# Nanobody substitutions against a START-like domain-containing protein

The target is a START-like domain-containing protein from Cytophagaceae, possibly one domain of it: MPANNFEFEYEVKASPKVLYPYLSTASGLQQWFADKVTVPNASTFHFYWDDENHPAVLIQSKLNKFVRFEFLNPKDETSKGFIELKLEVSELSNTTYLKVTDSASTFKSDDDAAELWDYLCDKLKEIVGS

The starting binder is a 122-residue nanobody: QVQLQESGGGLVQPGGSLRLSCSASGSISSIFLMGWYRQALGKQRELVANIYRKGDTFYIDSVKGRFTISRDNAKNMVYLQMNSLKPEDTAVYFCNAYKYDDDDPGEVYQYWGQGTQVTVSS

The site spans target strands carrying Thr44, His46, Val57, Ile59, Arg68, Glu70, Leu72 and Glu77 to Ser79, along with loop residues such as Pro40, Ser43 and Pro74. The nanobody meets it with its three variable loops, CDR1 to CDR3, and framework residues Tyr37 and Leu47. Numbering is sequential along each chain and follows no antibody scheme.

All structures and binding outcomes here are computational estimates, and none has been measured. Each mutant is made from, and compared with, the running best, initially the starting nanobody.

## CDR2 and CDR3 at the target's strands

Problem: What follows from Asn50Tyr in CDR2 with Tyr100Met in CDR3?

Solution: Predicted affinity increases, and this mutant becomes the running best. Asn50 only grazes target Ile59, whereas the longer tyrosine lies against Ile59 and Glu70 and hydrogen-bonds to the latter. Met100 keeps Tyr100's contact with target Pro74 but gives up its packing on Glu77 and its bond to the Asn73 backbone. Binder Asp56 also gains a bond to the target Ser79 backbone. Tyr50 plausibly helps by filling space, though neither substitution is tested alone.

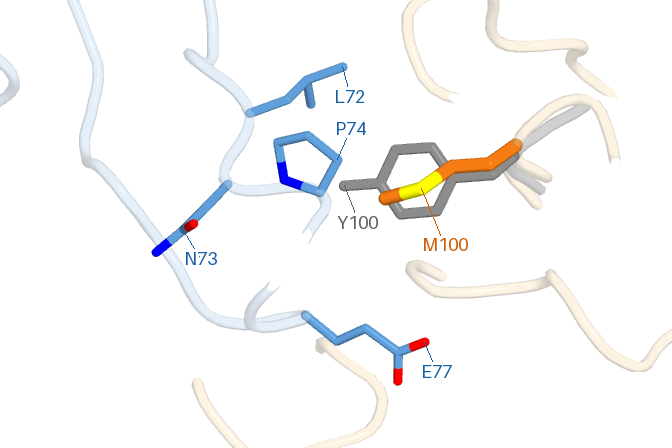
Tyr100Met near target Leu72, Asn73, Pro74 and Glu77, with the old side chain gray, the new one orange and target residues blue. Only one of the repeated predictions is pictured each time, with dashes for its possible hydrogen bonds; some don't hold up in repeat predictions, and the text doesn't count them.

Problem: How does Phe58Glu in CDR2 fare?

Solution: Computed binding goes down, so the running best stands. Phe58 rests on target Arg68, while glutamate hardly reaches Arg68 or Phe82. Despite the opposite charges, no salt bridge appears. Arginine's flat guanidinium group can pair well with an aromatic ring, which may be what is lost.

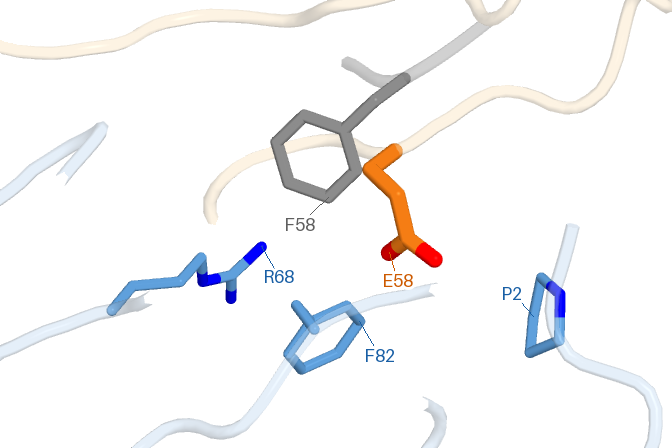
Phe58Glu with target Pro2, Arg68 and Phe82.

Problem: What do Arg53His and Phe58Tyr do together in CDR2?

Solution: They are predicted to be very damaging and are dropped. Tyr58 still leans on target Arg68, but the shorter, mostly neutral His53 loses arginine's salt bridge and packing with target Glu77. That lost charge pair is the likelier cause, although the added hydroxyl at 58 cannot be cleared.

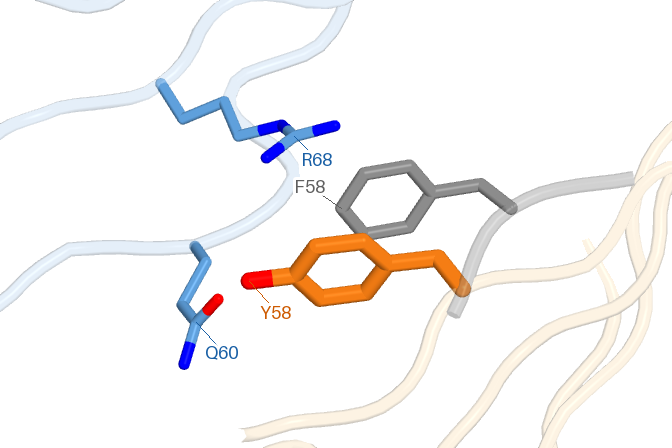
Phe58Tyr with target Gln60 and Arg68.

Problem: How does the complex respond to Tyr52Ile in CDR2 with Tyr109Glu in CDR3?

Solution: Predicted affinity decreases, and neither is kept. Tyr52 hydrogen-bonds to target Glu70 and lies against Glu70, Thr78 and Ser79; isoleucine retains only the Ser79 contact. Binder position 109 stays marginal, brushing target Asn41 with either side chain. The cost could come from the altered fit at 52, the new charge at 109, or both.

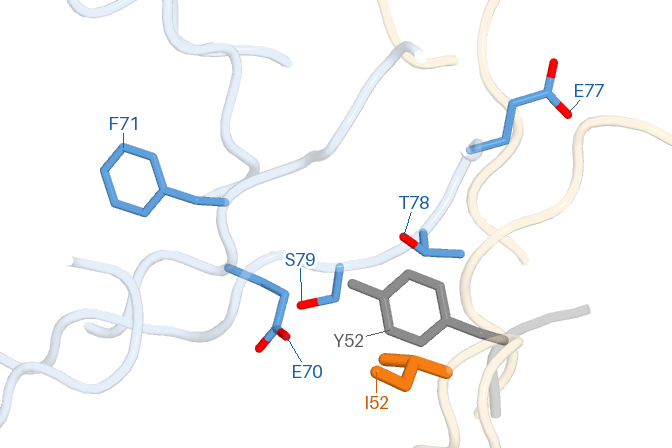
Tyr52Ile with target Glu70, Phe71, Glu77, Thr78 and Ser79.

Problem: What happens when CDR2 takes Tyr50Trp and Asp56Tyr?

Solution: Computed binding goes down sharply, leaving the running best unchanged. Trp50 touches target Ile59 and Arg68 but loses tyrosine's packing and hydrogen bond with Glu70. Tyr56 finds no lasting partner, whereas Asp56 bonds to the target Ser79 backbone. The larger side chains seem to fit poorly, though their separate costs are unknown.

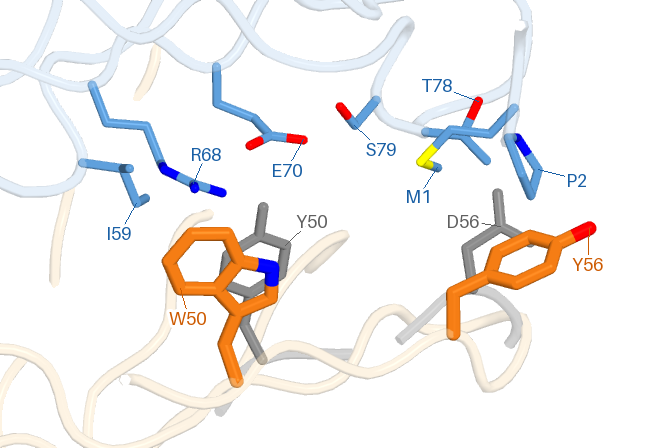
Tyr50Trp and Asp56Tyr with target Met1, Pro2, Ile59, Arg68, Glu70, Thr78 and Ser79.

## CDR3 near the target's loops, with CDR1 and CDR2

Problem: What is the effect of Gly106Ser in CDR3?

Solution: It is predicted to be tolerated, with essentially no change, and is not adopted. Serine preserves the backbone hydrogen bond to target His46 and adds contact with Pro55, so there seems to be room for a small side chain. Elsewhere, binder Met100 and Pro105 gain contacts while CDR2 loses some, perhaps evening things out.

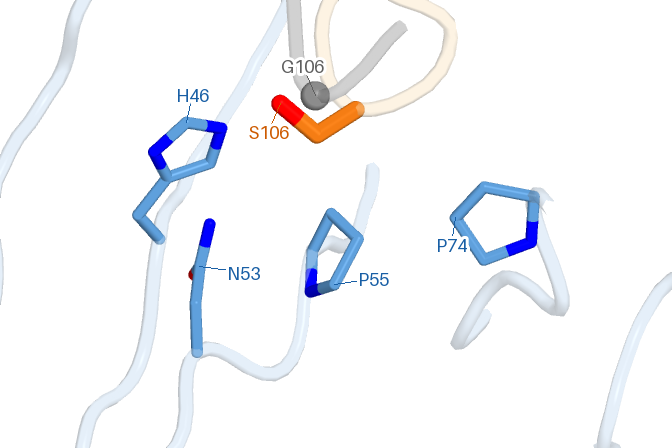
Gly106Ser with target His46, Asn53, Pro55 and Pro74.

Problem: How do Phe32Asp in CDR1, Tyr50Asn in CDR2, and Met100Tyr and Glu107Gly in CDR3 fare together?

Solution: The set is predicted to destabilize the complex severely and is discarded. No reliable binding pose emerges, so only the former contacts are known: Phe32 with target Leu72 and Glu77, Tyr50 with Ile59 and Glu70, Met100 with Pro74, and Glu107 with Pro40. Two substitutions undo the earlier gain, and Asp32 would put a negative charge near target Glu77. No single cause can be identified.

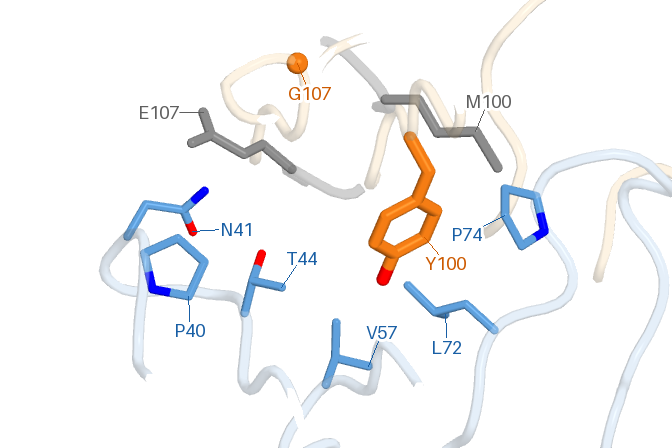
Met100Tyr and Glu107Gly laid onto the earlier design's pose, with target Pro40, Asn41, Thr44, Val57, Leu72 and Pro74.

Problem: What comes of Tyr52Asp and Lys54Thr in CDR2 with Gly106Ser and Glu107Leu in CDR3?

Solution: The combination is predicted to be advantageous, and all four enter the running best. Ser106 again adds contact with target Pro55, and Leu107 offers Pro40 a nonpolar partner in place of glutamate. Asp52 and Thr54 lose most of their predecessors' contacts, including hydrogen bonds to target Glu70 and the Asp76 backbone. Meanwhile, binder Ser30 bonds to target Glu77, and binder Phe32 and Arg53 settle against Thr78.

Smaller CDR2 side chains may let their neighbors approach, and the Tyr52 ring is evidently dispensable in this setting. Serine alone was neutral, but the credit cannot be assigned further.

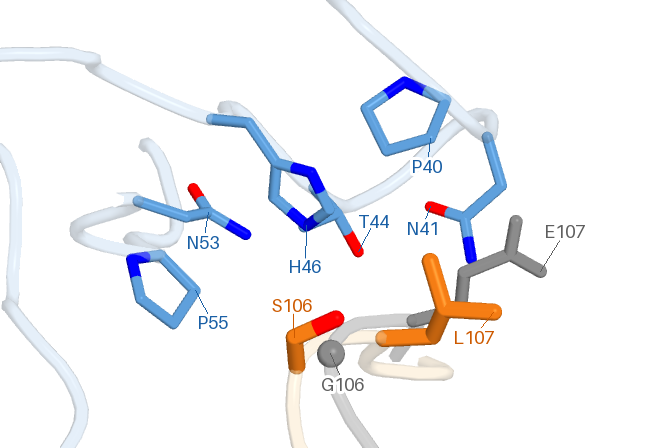
Gly106Ser and Glu107Leu with target Pro40, Asn41, Thr44, His46, Asn53 and Pro55.

## Contacts across the three CDRs

Problem: What does Phe58Glu do in this remodelled CDR2?

Solution: Predicted affinity decreases steeply, and Phe58 stays. The ring's contact with target Arg68 is given up, and the mutant has no dependable pose. With Tyr52 and Lys54 gone, CDR2 may rely more on that ring, and it now also carries an extra negative charge at Asp52.

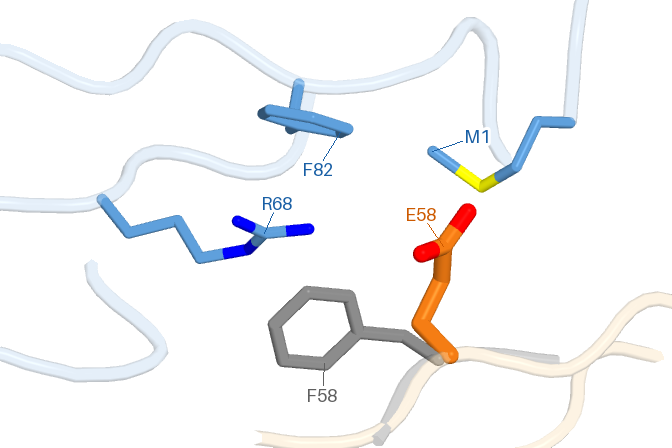
Phe58Glu laid onto the earlier design's pose, with target Met1, Arg68 and Phe82.

Problem: How does Gln110Lys in CDR3 affect the complex?

Solution: It is predicted to be strongly damaging and is left behind. Glutamine only skims target Ser43, and lysine skims Ser43 and Leu58. Elsewhere, binder Arg53 loses its packing on target Thr78, while binder Phe58 gains contact with target Phe82. These small shifts do not explain so large a drop.

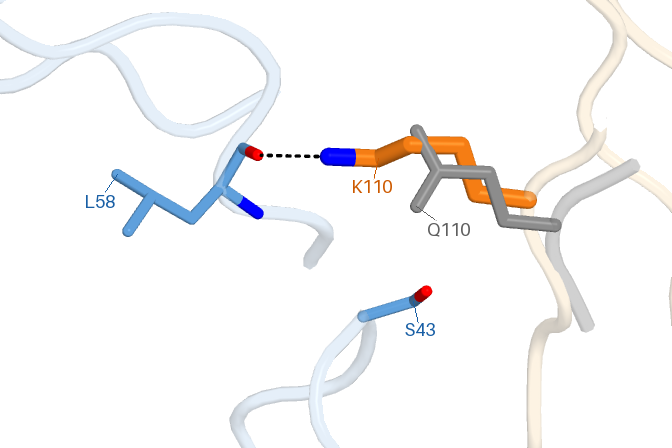
Gln110Lys with target Ser43 and Leu58.

Problem: What about Ser30Thr in CDR1?

Solution: Computed binding holds about level, and the running best keeps serine. Ser30 hydrogen-bonds to target Glu77, while threonine makes only glancing contact. That bond therefore appears to contribute little.

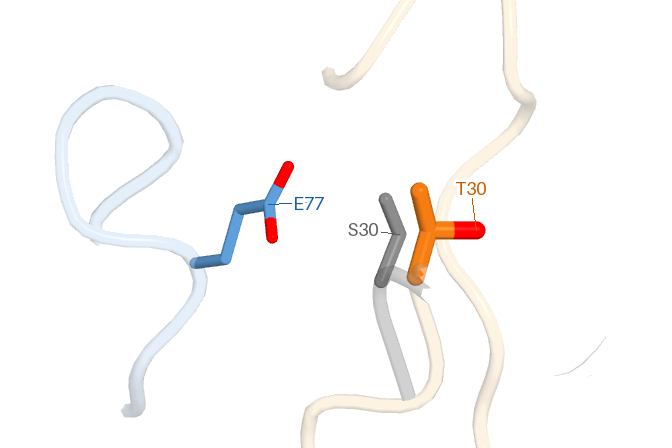
Ser30Thr with target Glu77.

Problem: What follows from Pro105Ile and Leu107Asp in CDR3?

Solution: The pair is predicted to destabilize the complex and is not retained. Ile105 touches target Pro74 as proline does, and Asp107 keeps the Pro40 contact while adding a hydrogen bond to target His46. The contacts alone do not account for the loss. Removing proline may loosen the loop, or stripping water from aspartate may cost more than its bond repays.

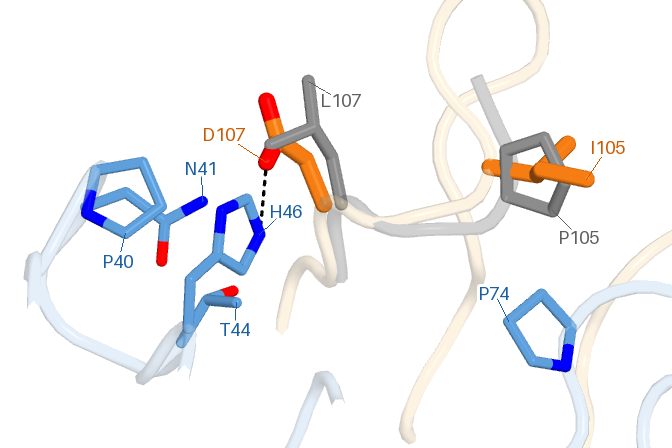
Pro105Ile and Leu107Asp with target Pro40, Asn41, Thr44, His46 and Pro74.

Problem: What is the result of Tyr98Met in CDR3?

Solution: Computed binding goes down heavily, and the mutant is set aside. Tyr98 lies against the nonpolar target residues Val57 and Ile59, but with methionine no convincing pose is found. Since methionine is also hydrophobic, the reason is unclear; its shape may suit this spot poorly.

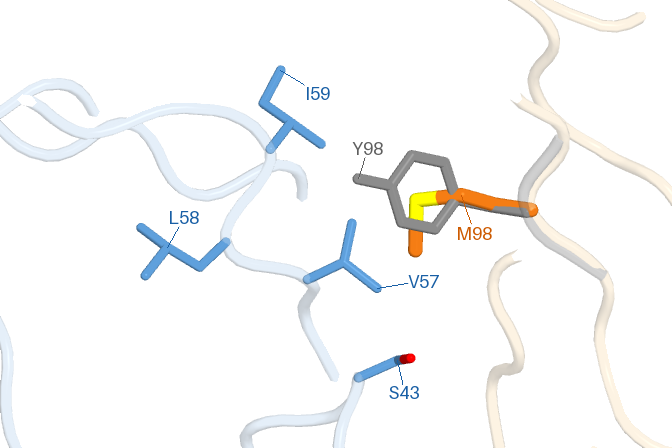
Tyr98Met laid onto the earlier design's pose, with target Ser43, Val57, Leu58 and Ile59.

Problem: How do Thr54Ser and Phe58Asp fare in CDR2?

Solution: Predicted affinity decreases greatly, so neither carries forward. The mutant cannot be placed on the target with confidence. Thr54 has only slight contact with target Thr78 to lose, whereas Phe58 rests on target Arg68. The glutamate results at 58 make aspartate the stronger suspect, though it is not tested alone.

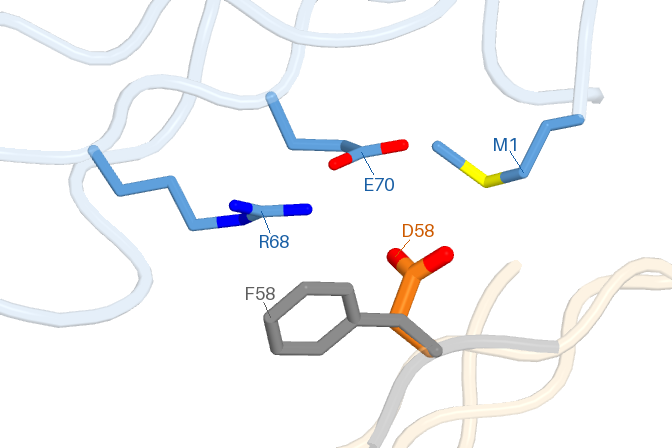
Phe58Asp laid onto the earlier design's pose, with target Met1, Arg68 and Glu70.

Problem: What happens with Ser106Asp and Leu107Glu in CDR3?

Solution: They are predicted to be highly damaging, and the running best stands. No trustworthy pose remains. Beforehand, Ser106 sits against target His46 and Pro55, and Leu107 against Pro40. Earlier designs accommodate Glu107, so suspicion falls on Asp106, or on adding two negative charges to an already acidic loop.

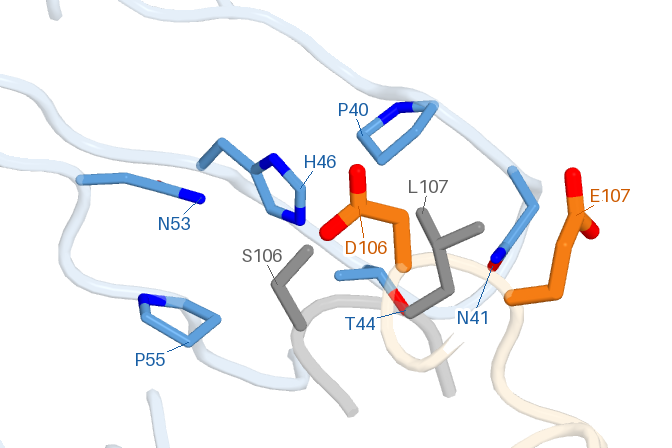
Ser106Asp and Leu107Glu laid onto the earlier design's pose, with target Pro40, Asn41, Thr44, His46, Asn53 and Pro55.

Problem: What is the result of Tyr98Ala in CDR3?

Solution: It is predicted to stabilize the complex, and the mutant becomes the running best. Alanine gives up tyrosine's packing on target Val57 and Ile59 and makes no lasting contact itself. However, binder Gln110 now hydrogen-bonds to target Ser43 and packs against Ser43 and Val57, while binder Phe32 loses contact with target Glu77. A small residue at 98 may free room for Gln110, which the longer methionine would not do.

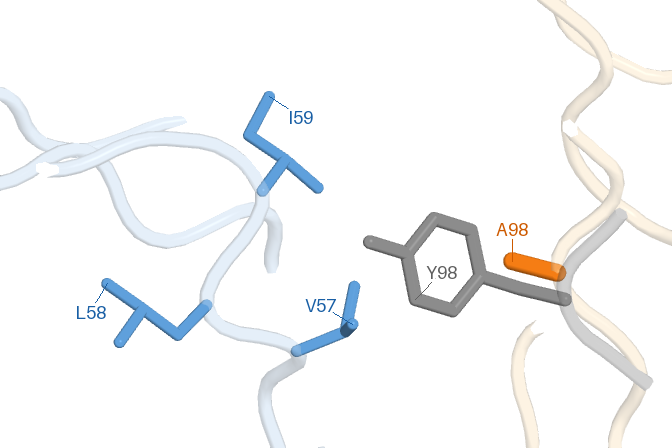
Tyr98Ala with target Val57, Leu58 and Ile59.

## The whole interface

The overall best carries Asn50Tyr, Tyr52Asp, Lys54Thr, Tyr98Ala, Tyr100Met, Gly106Ser and Glu107Leu. Its interface is modelled with confidence, and its predicted binding is far better than that of the starting nanobody.

Its sequence is: QVQLQESGGGLVQPGGSLRLSCSASGSISSIFLMGWYRQALGKQRELVAYIDRTGDTFYIDSVKGRFTISRDNAKNMVYLQMNSLKPEDTAVYFCNAAKMDDDDPSLVYQYWGQGTQVTVSS

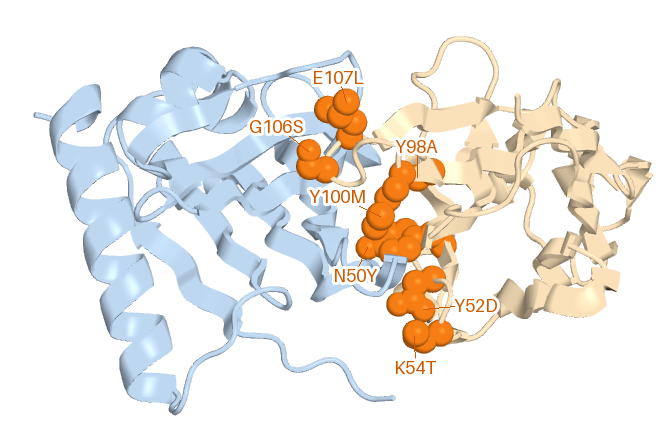
The final complex, with the target pale blue, the binder pale orange and side chains that differ from the start as orange spheres.

## What this target wants from a binder

In CDR2, the predictions favor phenylalanine at 58 against target Arg68, which has the most direct support. They also favor arginine at 53 pairing with target Glu77, and tyrosine at 50 covering target Ile59 while hydrogen-bonding to Glu70 and Arg68. Those preferences rest on combined substitutions, as do the small Asp52 and Thr54.

In CDR3, they favor alanine at 98 with glutamine at 110, which then reaches target Ser43 and Val57. The best design also has nonpolar Met100 and Pro105 at target Pro74, Leu107 at target Pro40, and a small residue at 106 beside target His46. Binder Phe32 covers target Leu72 and Thr78, while Tyr37, Leu47 and Val108 supply hydrogen bonds that persist from the start.

The predictions disfavor acidic residues at 58, methionine at 98 and lysine at 110. They also disfavor mutants combining His53 with Tyr58, Trp50 with Tyr56, Ile52 with Glu109, Ile105 with Asp107, or Asp106 with Glu107. An opposite charge or an extra hydrogen bond does not guarantee better computed binding here, and a smaller side chain can be favored when its neighbors gain contacts.